The target was ribosomal-protein-alanine N-acetyltransferase from Insolitispirillum peregrinum.

Target sequence: MAGNFVPMSPMTDADQTPDQTIATTAHAPLLAAIHGEAFADPWDSAAFVALLNDPTNSALLFAQDGEPVGFILCRLVLDEAEIITIATRPCCQRQGWGRRMITSMTASLRAGGAATLFLEVADDNSAAQALYEQGGFQTVGRRKGYYPPHHAGERARDALVMSLAL

Starting nanobody (both chains numbered sequentially): EVQLVESGGGTVQPGGSLRLSCEVSGTISSSRVMGWDRQAPGKQRELVATIFSSGNTYYADSVKGRFAISRDKDKNTVYLEMNNLKPEDTAVYYCDVYYFDRRSGEILQSWGQGTQVTVSS

Folding the sequences together gives this model.
């Protein structure tokens, strides 16, 4: 182990690889807990069991220093993929984990034959839109009144449909 | 090599209380997520409560305000205090742990054998 040779040893690559786990139904309760921390209207564990039992769906669970930080769950049908949900624990937000999770998942999706990755984001969520645009996503559609309003008496919110060529 | 053993289940009448305990054995890092799931007859397993390494907790809506999860770090024991029990709380309750495995680089999970809680009049 000379340390100065080409790193065919996984040591260099492993040091740069994020700690990630392919989630199975055994992880569904943890995904539900993370989703519950991150969202006001979270999905329960049974919902994640159903999603993970579908062979077109896959999820990656990420950790830092042994602590779970978030996950991303996608569907791939033929060559089109869709982000079903992505959640980062509040303690870990604004640390670039959203971009990291998307990057790792796109590598997995590309290996699975995906040509395009789609997502939907509320049209009033400028921060998320900017993040996705910086990641190469482009707006390709709009769904009017897709989301309920934040408060009673406000108008329904549109969803932007964005895509990323893989 | 993580093993979990649940105890404290039993039969109670509606409105009653139970305290579940789970002892975790094996070599586990202090960075772990522990919790309780339950499975009623003919239903899928569902999350009840989670306690993160930081001490933050999460509860399913169906038990919020009635159940409390806690942990004794020195003894590797997690507890579930269940109050104001209802017939729909009848289930086998499983203790679980999610822990980082240094060898694989993954978050692994382990489950206990379960303890029965029955709420009936």
């Amino acid at each position: 182990m000379a340390g100065n040779f080409v790193p065919m040893s996984p040591m260099t690559d492993a040091d740069q690889t994020p700690d990630q786990t392919i989630a199975t139904t055994a992880h569904a309760p943890l995904l539900a807990a993370i989703h519950g921390e991150a969202f006001a209207d979270p999905w329960d564990s049974a919902a994640f069991v159903a999603l993970l039992n579908d062979p077109t769906n896959s999820a990656l669970l990420f950790a830092q220093d042994g602590e779970p930080v978030g996950f991303i769950l996608c569907r791939l049908v033929l060559d089109e993929a869709e982000i079903i949900t992505i959640a980062t624990r509040p303690c870990c937000q604004r640390q670039g984990w959203g971009r990291r999770m998307i990057t790792s998942m796109t590598a997995s999706l590309r290996a699975g034959g995906a040509a395009t990755l789609f997502l939907e984001v509320a049209d009033d969520n400028s921060a998320a839109q900017a993040l996705y645009e910086q990641g190469g996503f482009q707006t390709v559609g709009r769904r009017k009144g897709y989301y309920p309003p934040h408060h009673a008496g406000e108008r329904a919110r549109d969803a932007l449909v964005m895509s990323l060529a893989l | 090599e993580v093993q979990l053993v649940e105890s404290g289940g039993g039969t109670v009448q509606p409105g009653g209380s139970l305290r579940l305990s789970c002892e975790v054995s094996g070599t586990i890092s202090s960075s772990r997520v522990m919790g309780w799931d339950r499975q009623a007859p003919g239903k899928q397993r569902e999350l009840v409560a989670t306690i993160f390494s930081s001490g933050n907790t999460y509860y399913a809506d169906s038990v919020k305000g009635r159940f409390a999860i806690s942990r004794d770090k020195d003894k590797n024991t997690v507890y579930l205090e269940m109050n104001n029990l209802k017939p729909e709380d009848t289930a086998v309750y499983y203790c679980d742990v999610y822990y980082f495995d240094r060898r694989s680089g993954e978050i692994l999970q382990s489950w206990g054998q379960g303890t029965q809680v029955t709420v009936s009049s």

The structures and binding effects below may be plausible, but they were all computed, not measured.

## Mutant 1: positions 98 and 106

In the nanobody's CDR3, Tyr98 was swapped to Arg and Glu106 to Leu. Tyr98 had hydrogen-bonded to the backbone of target Ala26 and rested against nearby His27 and Leu30, while Glu106 lay against target Thr21. The mutant was predicted to bind much more weakly and had no reliable docked arrangement. Arginine may have been a poor substitute for a ring beside a greasy leucine, though either swap could have been responsible.

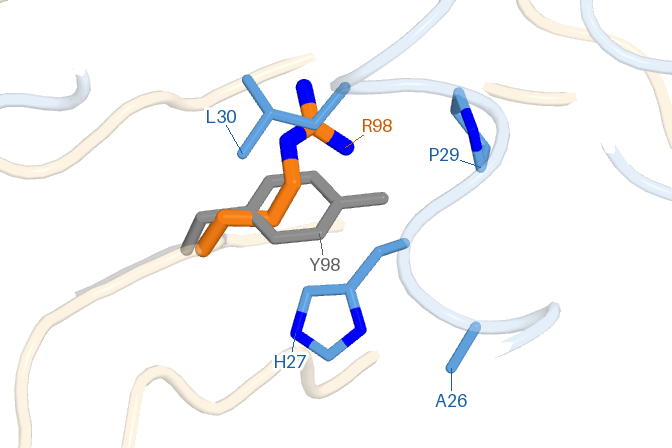
Tyr98 to Arg overlaid on the earlier pose near target Ala26, His27 and Leu30, with the old side chain gray, the new one orange and target residues blue. The close-ups each come from a single predicted structure, whose polar contacts are dashed; the description keeps to bonds found in a majority of the models.

## Mutant 2: positions 98 and 105

Tyr98 to Met replaced the same ring, alongside Gly105 to Lys at a CDR3 position that only grazed target Asp19 and Gln20. This pair came out far behind in the prediction, without a trustworthy pose. Methionine is hydrophobic but lacks tyrosine's flat face and hydroxyl, and losing glycine may also have restricted the loop.

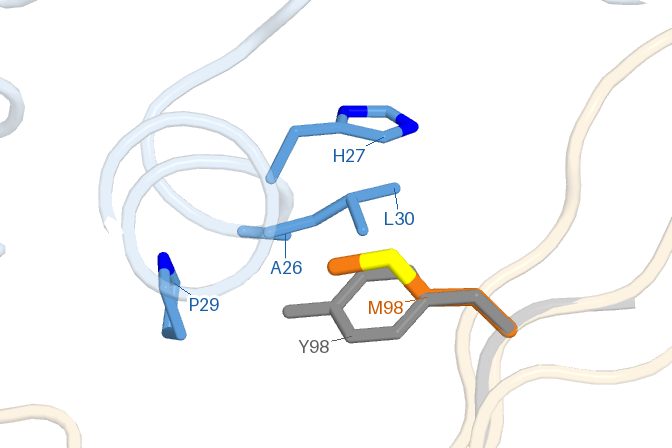
Tyr98 to Met overlaid on the earlier pose near target Ala26, His27 and Leu30.

## Mutant 3: positions 52 and 107

Phe52 to Trp enlarged a CDR2 residue touching target Ala33, Glu37 and Arg89. Ile107 to Phe enlarged a CDR3 residue that nestled against target Leu61, Ala63 and Pro68 and hydrogen-bonded through its backbone to Thr21 and His27. Predicted binding was much weaker, and the nanobody could not be placed with confidence. One or both sites may have lacked room for the extra bulk.

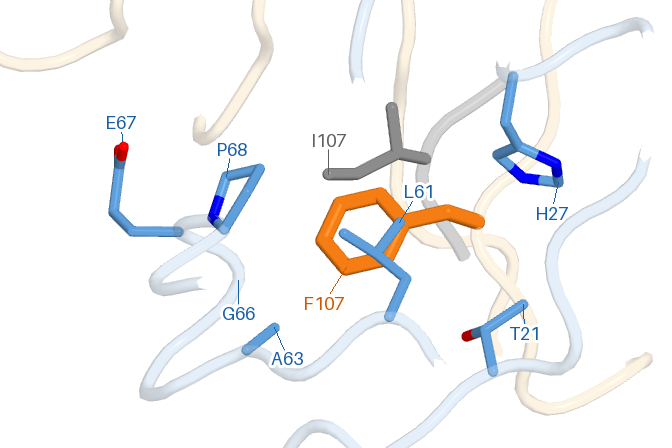
Ile107 to Phe among target Thr21, His27, Leu61, Ala63 and Pro68.

## Mutant 4: position 58

The only swap was Tyr58 to His in CDR2, where the tyrosine lay over the target's helical Ala33 and Gly36. It came out ahead in the prediction and became the template. Histidine kept both contacts, so a smaller ring apparently sufficed on this flat patch. Elsewhere, nanobody Ser31 gained a hydrogen bond to target Glu67, and nanobody Leu47 lost touch with target Ala32. A small shift in seating may therefore have contributed.

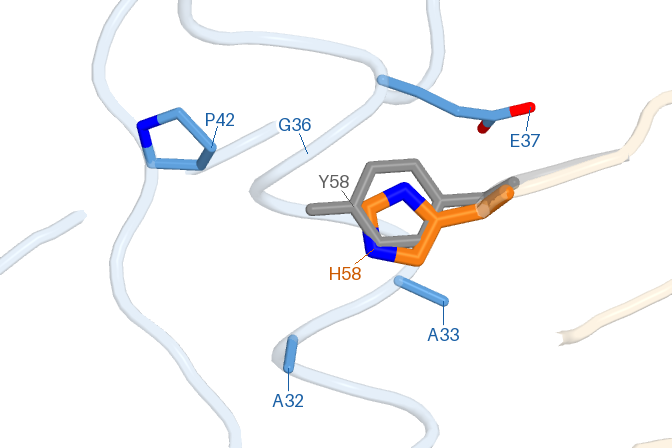
Tyr58 to His beside target Ala33 and Gly36.

## Mutant 5: positions 53 and 106

Ser53 to Arg in CDR2 replaced a hydrogen-bond partner of target Glu67, and Glu106 to Asp shortened the side chain touching target Thr21. The prediction put this mutant far behind the template, with no dependable pose. Arginine could in principle pair with Glu67, but it may have been too long for a gap that serine spanned. The shorter acid could also have lost its contact.

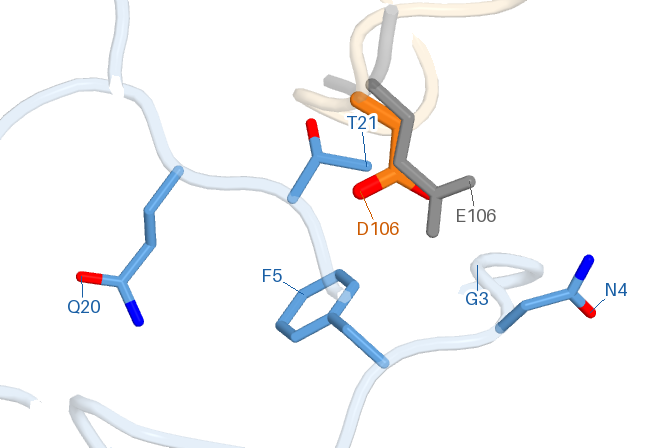
Glu106 to Asp near target Gln20 and Thr21.

## Mutant 6: positions 31 and 107

Ser31 in CDR1, which touched target Gly66 and hydrogen-bonded to Glu67, became Ile. Ile107, seated against target Leu61, Ala63 and Pro68, became Asn. Together they were predicted to bind much more weakly, and no convincing complex emerged. Both swaps plausibly mismatched their surroundings, one removing a hydroxyl beside an acid and the other putting an amide on a hydrophobic patch.

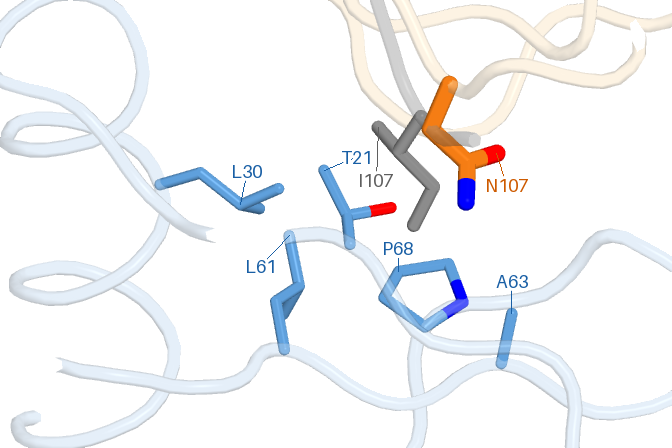
Ile107 to Asn overlaid on the earlier pose near target Leu61, Ala63 and Pro68.

## Mutant 7: position 56

Asn56 to Lys changed a CDR2 residue that just brushed target Glu37. On its own, this swap came out far behind in the prediction. The lysine likewise only brushed Glu37, forming no salt bridge despite the opposite charges. The contacts did not explain so large a drop.

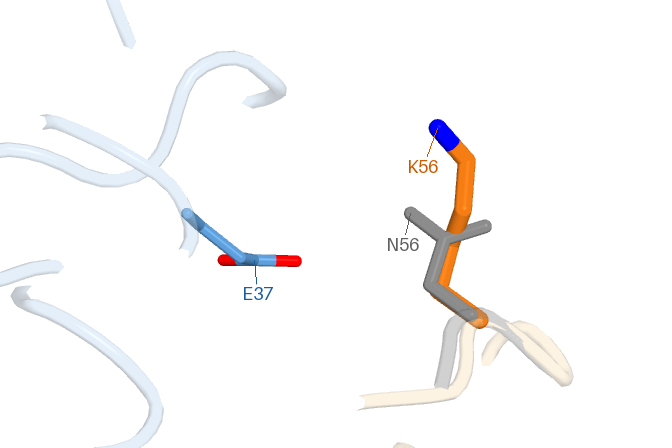
Asn56 to Lys near target Glu37.

## Mutant 8: positions 32 and 100

Arg32 to Asn altered a CDR1 residue with no lasting target contact, while Phe100 to Lys replaced a CDR3 ring lying against target Asp19 and Gly66. The mutant was predicted to bind more tightly, and both swaps entered the template.

Lys100 kept the ring's contacts, reached target Asp65 and formed a salt bridge with Asp19. Asn32 grazed target Gly66, which nanobody Ile107 now touched too. Meanwhile, nanobody Ser31 and Ser53 lost their hydrogen bonds to target Glu67, and Phe52 lost contact with target Glu37. Lysine probably suited this acidic corner better than phenylalanine, although its share of the gain was not isolated.

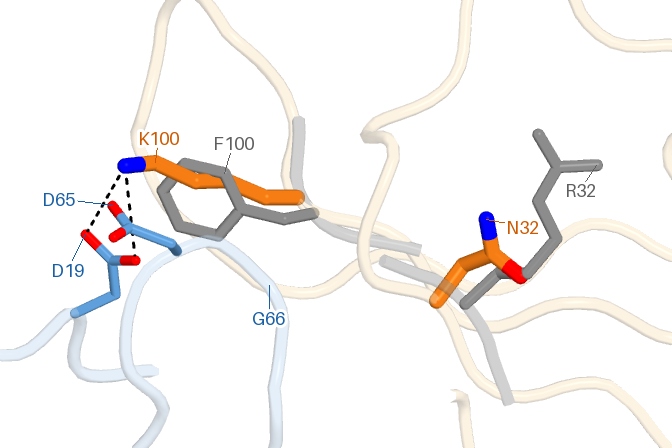
Phe100 to Lys and Arg32 to Asn near target Asp19, Asp65 and Gly66.

## Mutant 9: positions 100 and 106

Lys100 to Arg kept the positive charge facing target Asp19, and Glu106 to Arg reversed the charge beside target Thr21. Much weaker binding was predicted. The nanobody adopted a different pose, with Arg100 paired to target Asp79 and Arg106 paired to target Glu80 and touching Phe118. The arginines may have favored this other acidic patch at the expense of the original fit.

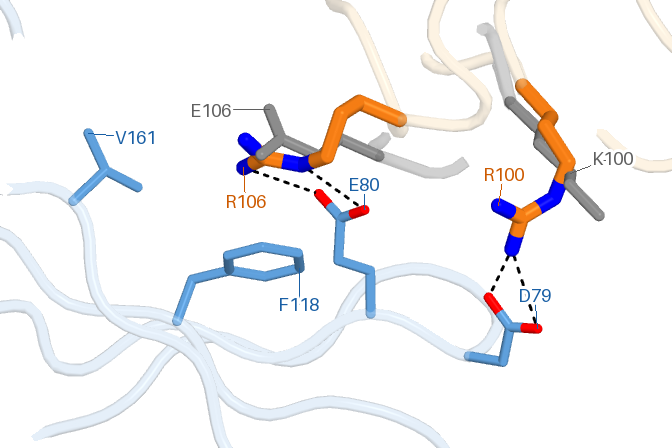
Lys100 to Arg and Glu106 to Arg near target Asp79, Glu80 and Phe118, with the old binder overlaid on the new pose.

## Mutant 10: positions 58 and 105

His58, resting on target Ala33, was swapped to Glu, and Gly105, at the fringe of target Asp19, to Lys. This combination came out behind in the prediction. Glu58 left Ala33 for target Gly36 and Glu37, bringing two negative charges close together, while Lys105 still only skimmed Asp19. Repulsion and the missing ring were the likeliest costs.

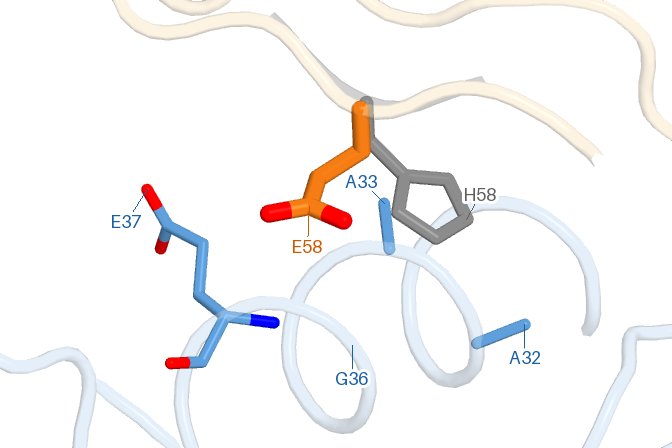
His58 to Glu beside target Ala33, Gly36 and Glu37.

## Mutant 11: positions 54 and 109

Ser54 to Asp changed a CDR2 residue in faint contact with Arg89 on a target loop, and Gln109 to Lys changed a CDR3 residue leaning on target Ala26. The pair was predicted to bind more tightly and became the template.

Asp54 formed a salt bridge with Arg89. Lys109 stayed against Ala26 and added a hydrogen bond to its backbone, and nanobody Phe52 regained contact with target Glu37. Each swap gave an existing neighbor a complementary polar partner, so either or both could have helped.

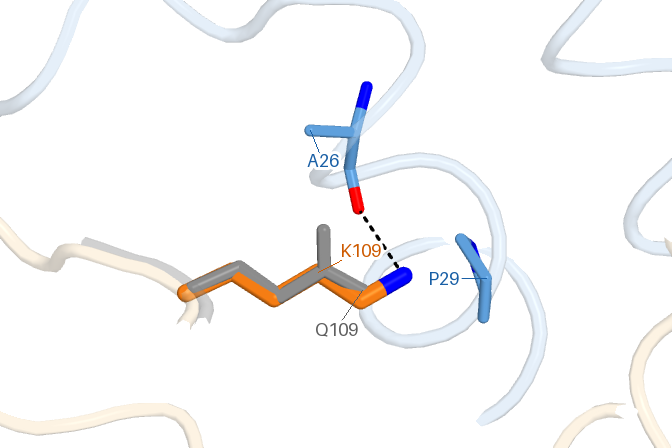
Gln109 to Lys near target Ala26 and Pro29.

## Mutant 12: positions 98 and 106

Tyr98 to Gly removed the side chain that engaged target Ala26 and Leu30, and Glu106 to Lys reversed the charge at target Thr21. The mutant fell far behind in the prediction and had no credible pose. Glycine presumably left a gap against the helix, though the lysine may have hurt as well.

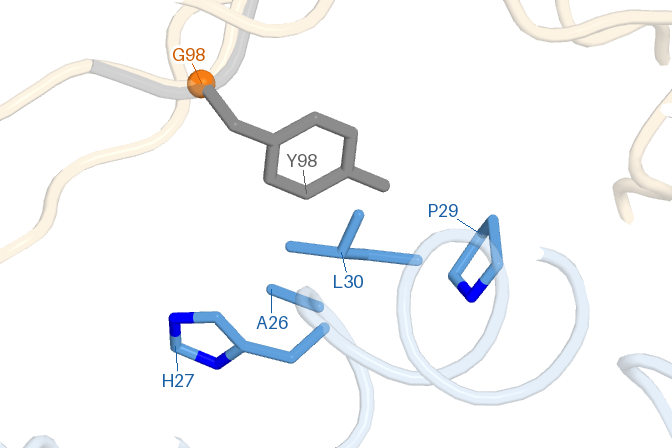
Tyr98 to Gly overlaid on the earlier pose near target Ala26, His27 and Leu30.

## Mutant 13: position 107

Ile107 to Leu rearranged the branching of a side chain now touching target Leu61, Ala63 and Gly66. Predicted binding was essentially unchanged, and the template kept isoleucine. Leucine preserved the backbone hydrogen bonds to target Thr21 and His27 and lost only Ala63, while nanobody Phe52 picked up target Pro68. Size and hydrophobicity seemed to matter more here than exact shape.

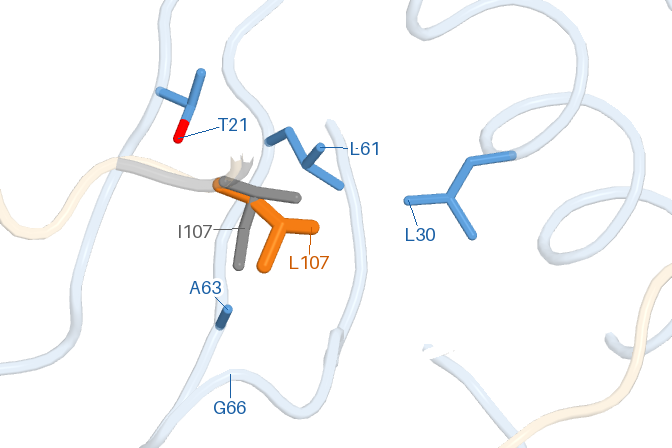
Ile107 to Leu among target Thr21, Leu61, Ala63 and Gly66.

## Mutant 14: positions 56 and 109

Asn56, which in this template hydrogen-bonded to target Glu37, became Asp. Lys109, hydrogen-bonded to the backbone of target Ala26, became Leu. The mutant was predicted to bind more weakly. Asp56 gained a salt bridge with target Arg89 but sat close to the like-charged Glu37, and Leu109 touched Ala26 without bonding to it. The new bridge apparently did not offset the repulsion and lost hydrogen bonds.

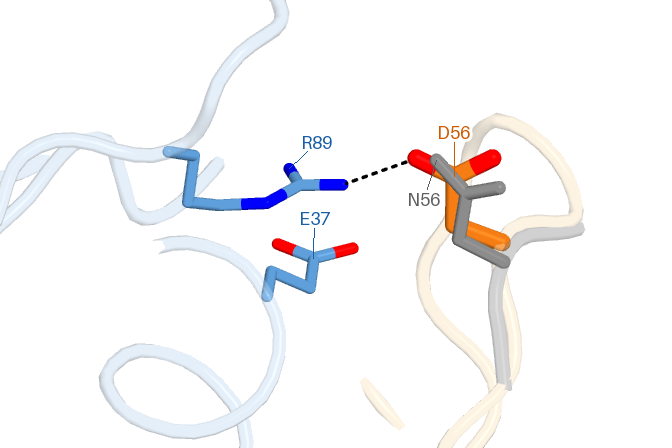
Asn56 to Asp near target Glu37 and Arg89.

## Mutant 15: positions 56 and 107

Asn56 to Gly removed the amide bonded to target Glu37, and Ile107 to Ser shrank the side chain against target Leu61, Ala63 and Gly66. In the prediction, this one came out far behind.

Gly56 only skirted target Glu37 and Arg89, and Ser107 kept just a faint contact with Thr21, without the backbone hydrogen bonds. Nanobody Ser31, Lys100 and Glu106 also lost contacts, though Ser53 gained a backbone hydrogen bond to target Glu67. The loosening along CDR3 suggested that the isoleucine had helped hold the loop in place.

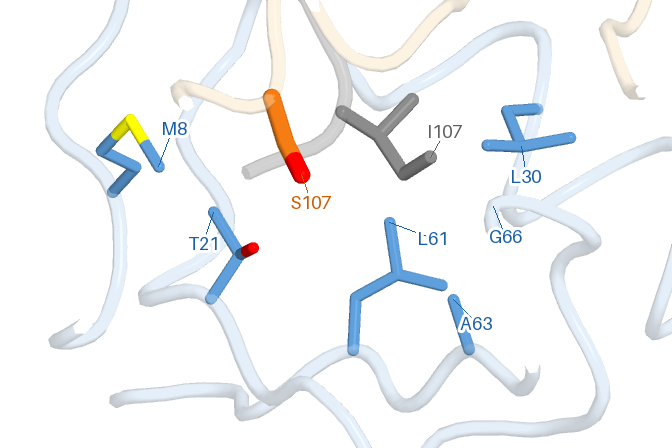
Ile107 to Ser near target Thr21, Leu61, Ala63 and Gly66.

## Mutant 16: position 52

Phe52 to Gln replaced a ring that by now touched target Leu30, Ala33, Ile34, Glu37 and Arg89. This single swap was predicted to bind much more weakly and left the pose uncertain. A flexible, polar glutamine probably could not cover the helix's hydrophobic face as the ring had.

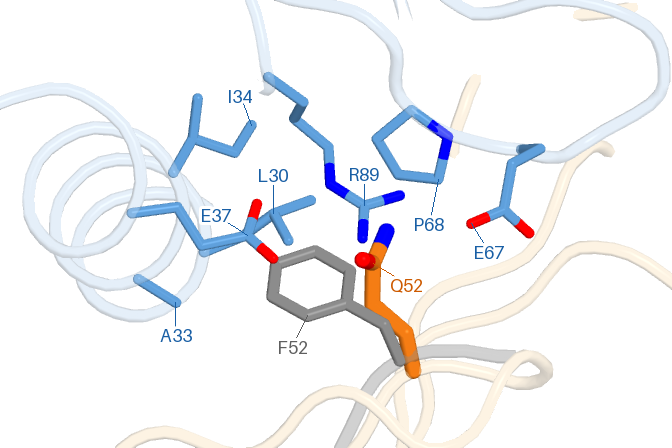
Phe52 to Gln overlaid on the earlier pose near target Leu30, Ala33, Ile34, Glu37 and Arg89.

## The resulting design

Mutant 11 was the best overall, carrying Arg32 to Asn, Ser54 to Asp, Tyr58 to His, Phe100 to Lys and Gln109 to Lys. It had a confidently modelled interface and was predicted to bind much more tightly than the starting nanobody.

Final sequence: EVQLVESGGGTVQPGGSLRLSCEVSGTISSSNVMGWDRQAPGKQRELVATIFSDGNTHYADSVKGRFAISRDKDKNTVYLEMNNLKPEDTAVYYCDVYYKDRRSGEILKSWGQGTQVTVSS

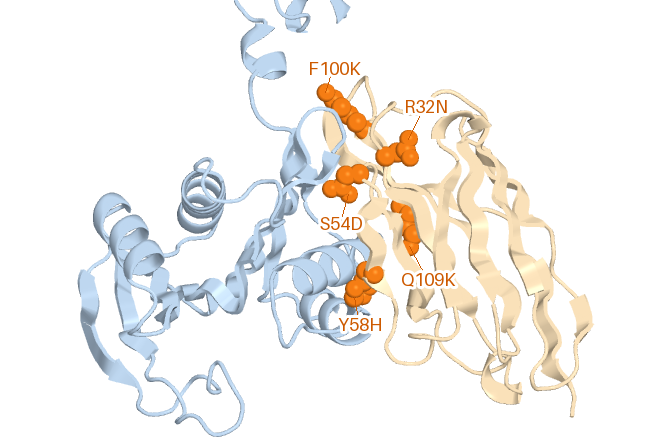
The whole final complex, with the target pale blue, the binder pale orange and the side chains that differ from the start as orange spheres.

The predictions favored a hydrophobic center: nanobody Phe52 against target Leu30, Ala33 and Ile34, and Ile or Leu at 107 against target Leu61, with its backbone bonded to Thr21 and His27. They also favored keeping nanobody Tyr98 beside target Ala26 and Leu30, and Glu106 beside Thr21, though neither was ever swapped alone.

Around that center, they favored a small neutral ring at 58 over target Ala33, Asn56 facing Glu37, Asp54 facing Arg89, Lys100 facing Asp19 and Lys109 reaching the Ala26 backbone. The charged residues arrived in double swaps, so their individual value remained uncertain.

The predictions argued against polar or larger side chains at 52 and 107, acids close to target Glu37, and adding positive charge merely because an acid was nearby. Apart from Phe52 to Gln and Asn56 to Lys, these warnings also rested on paired swaps.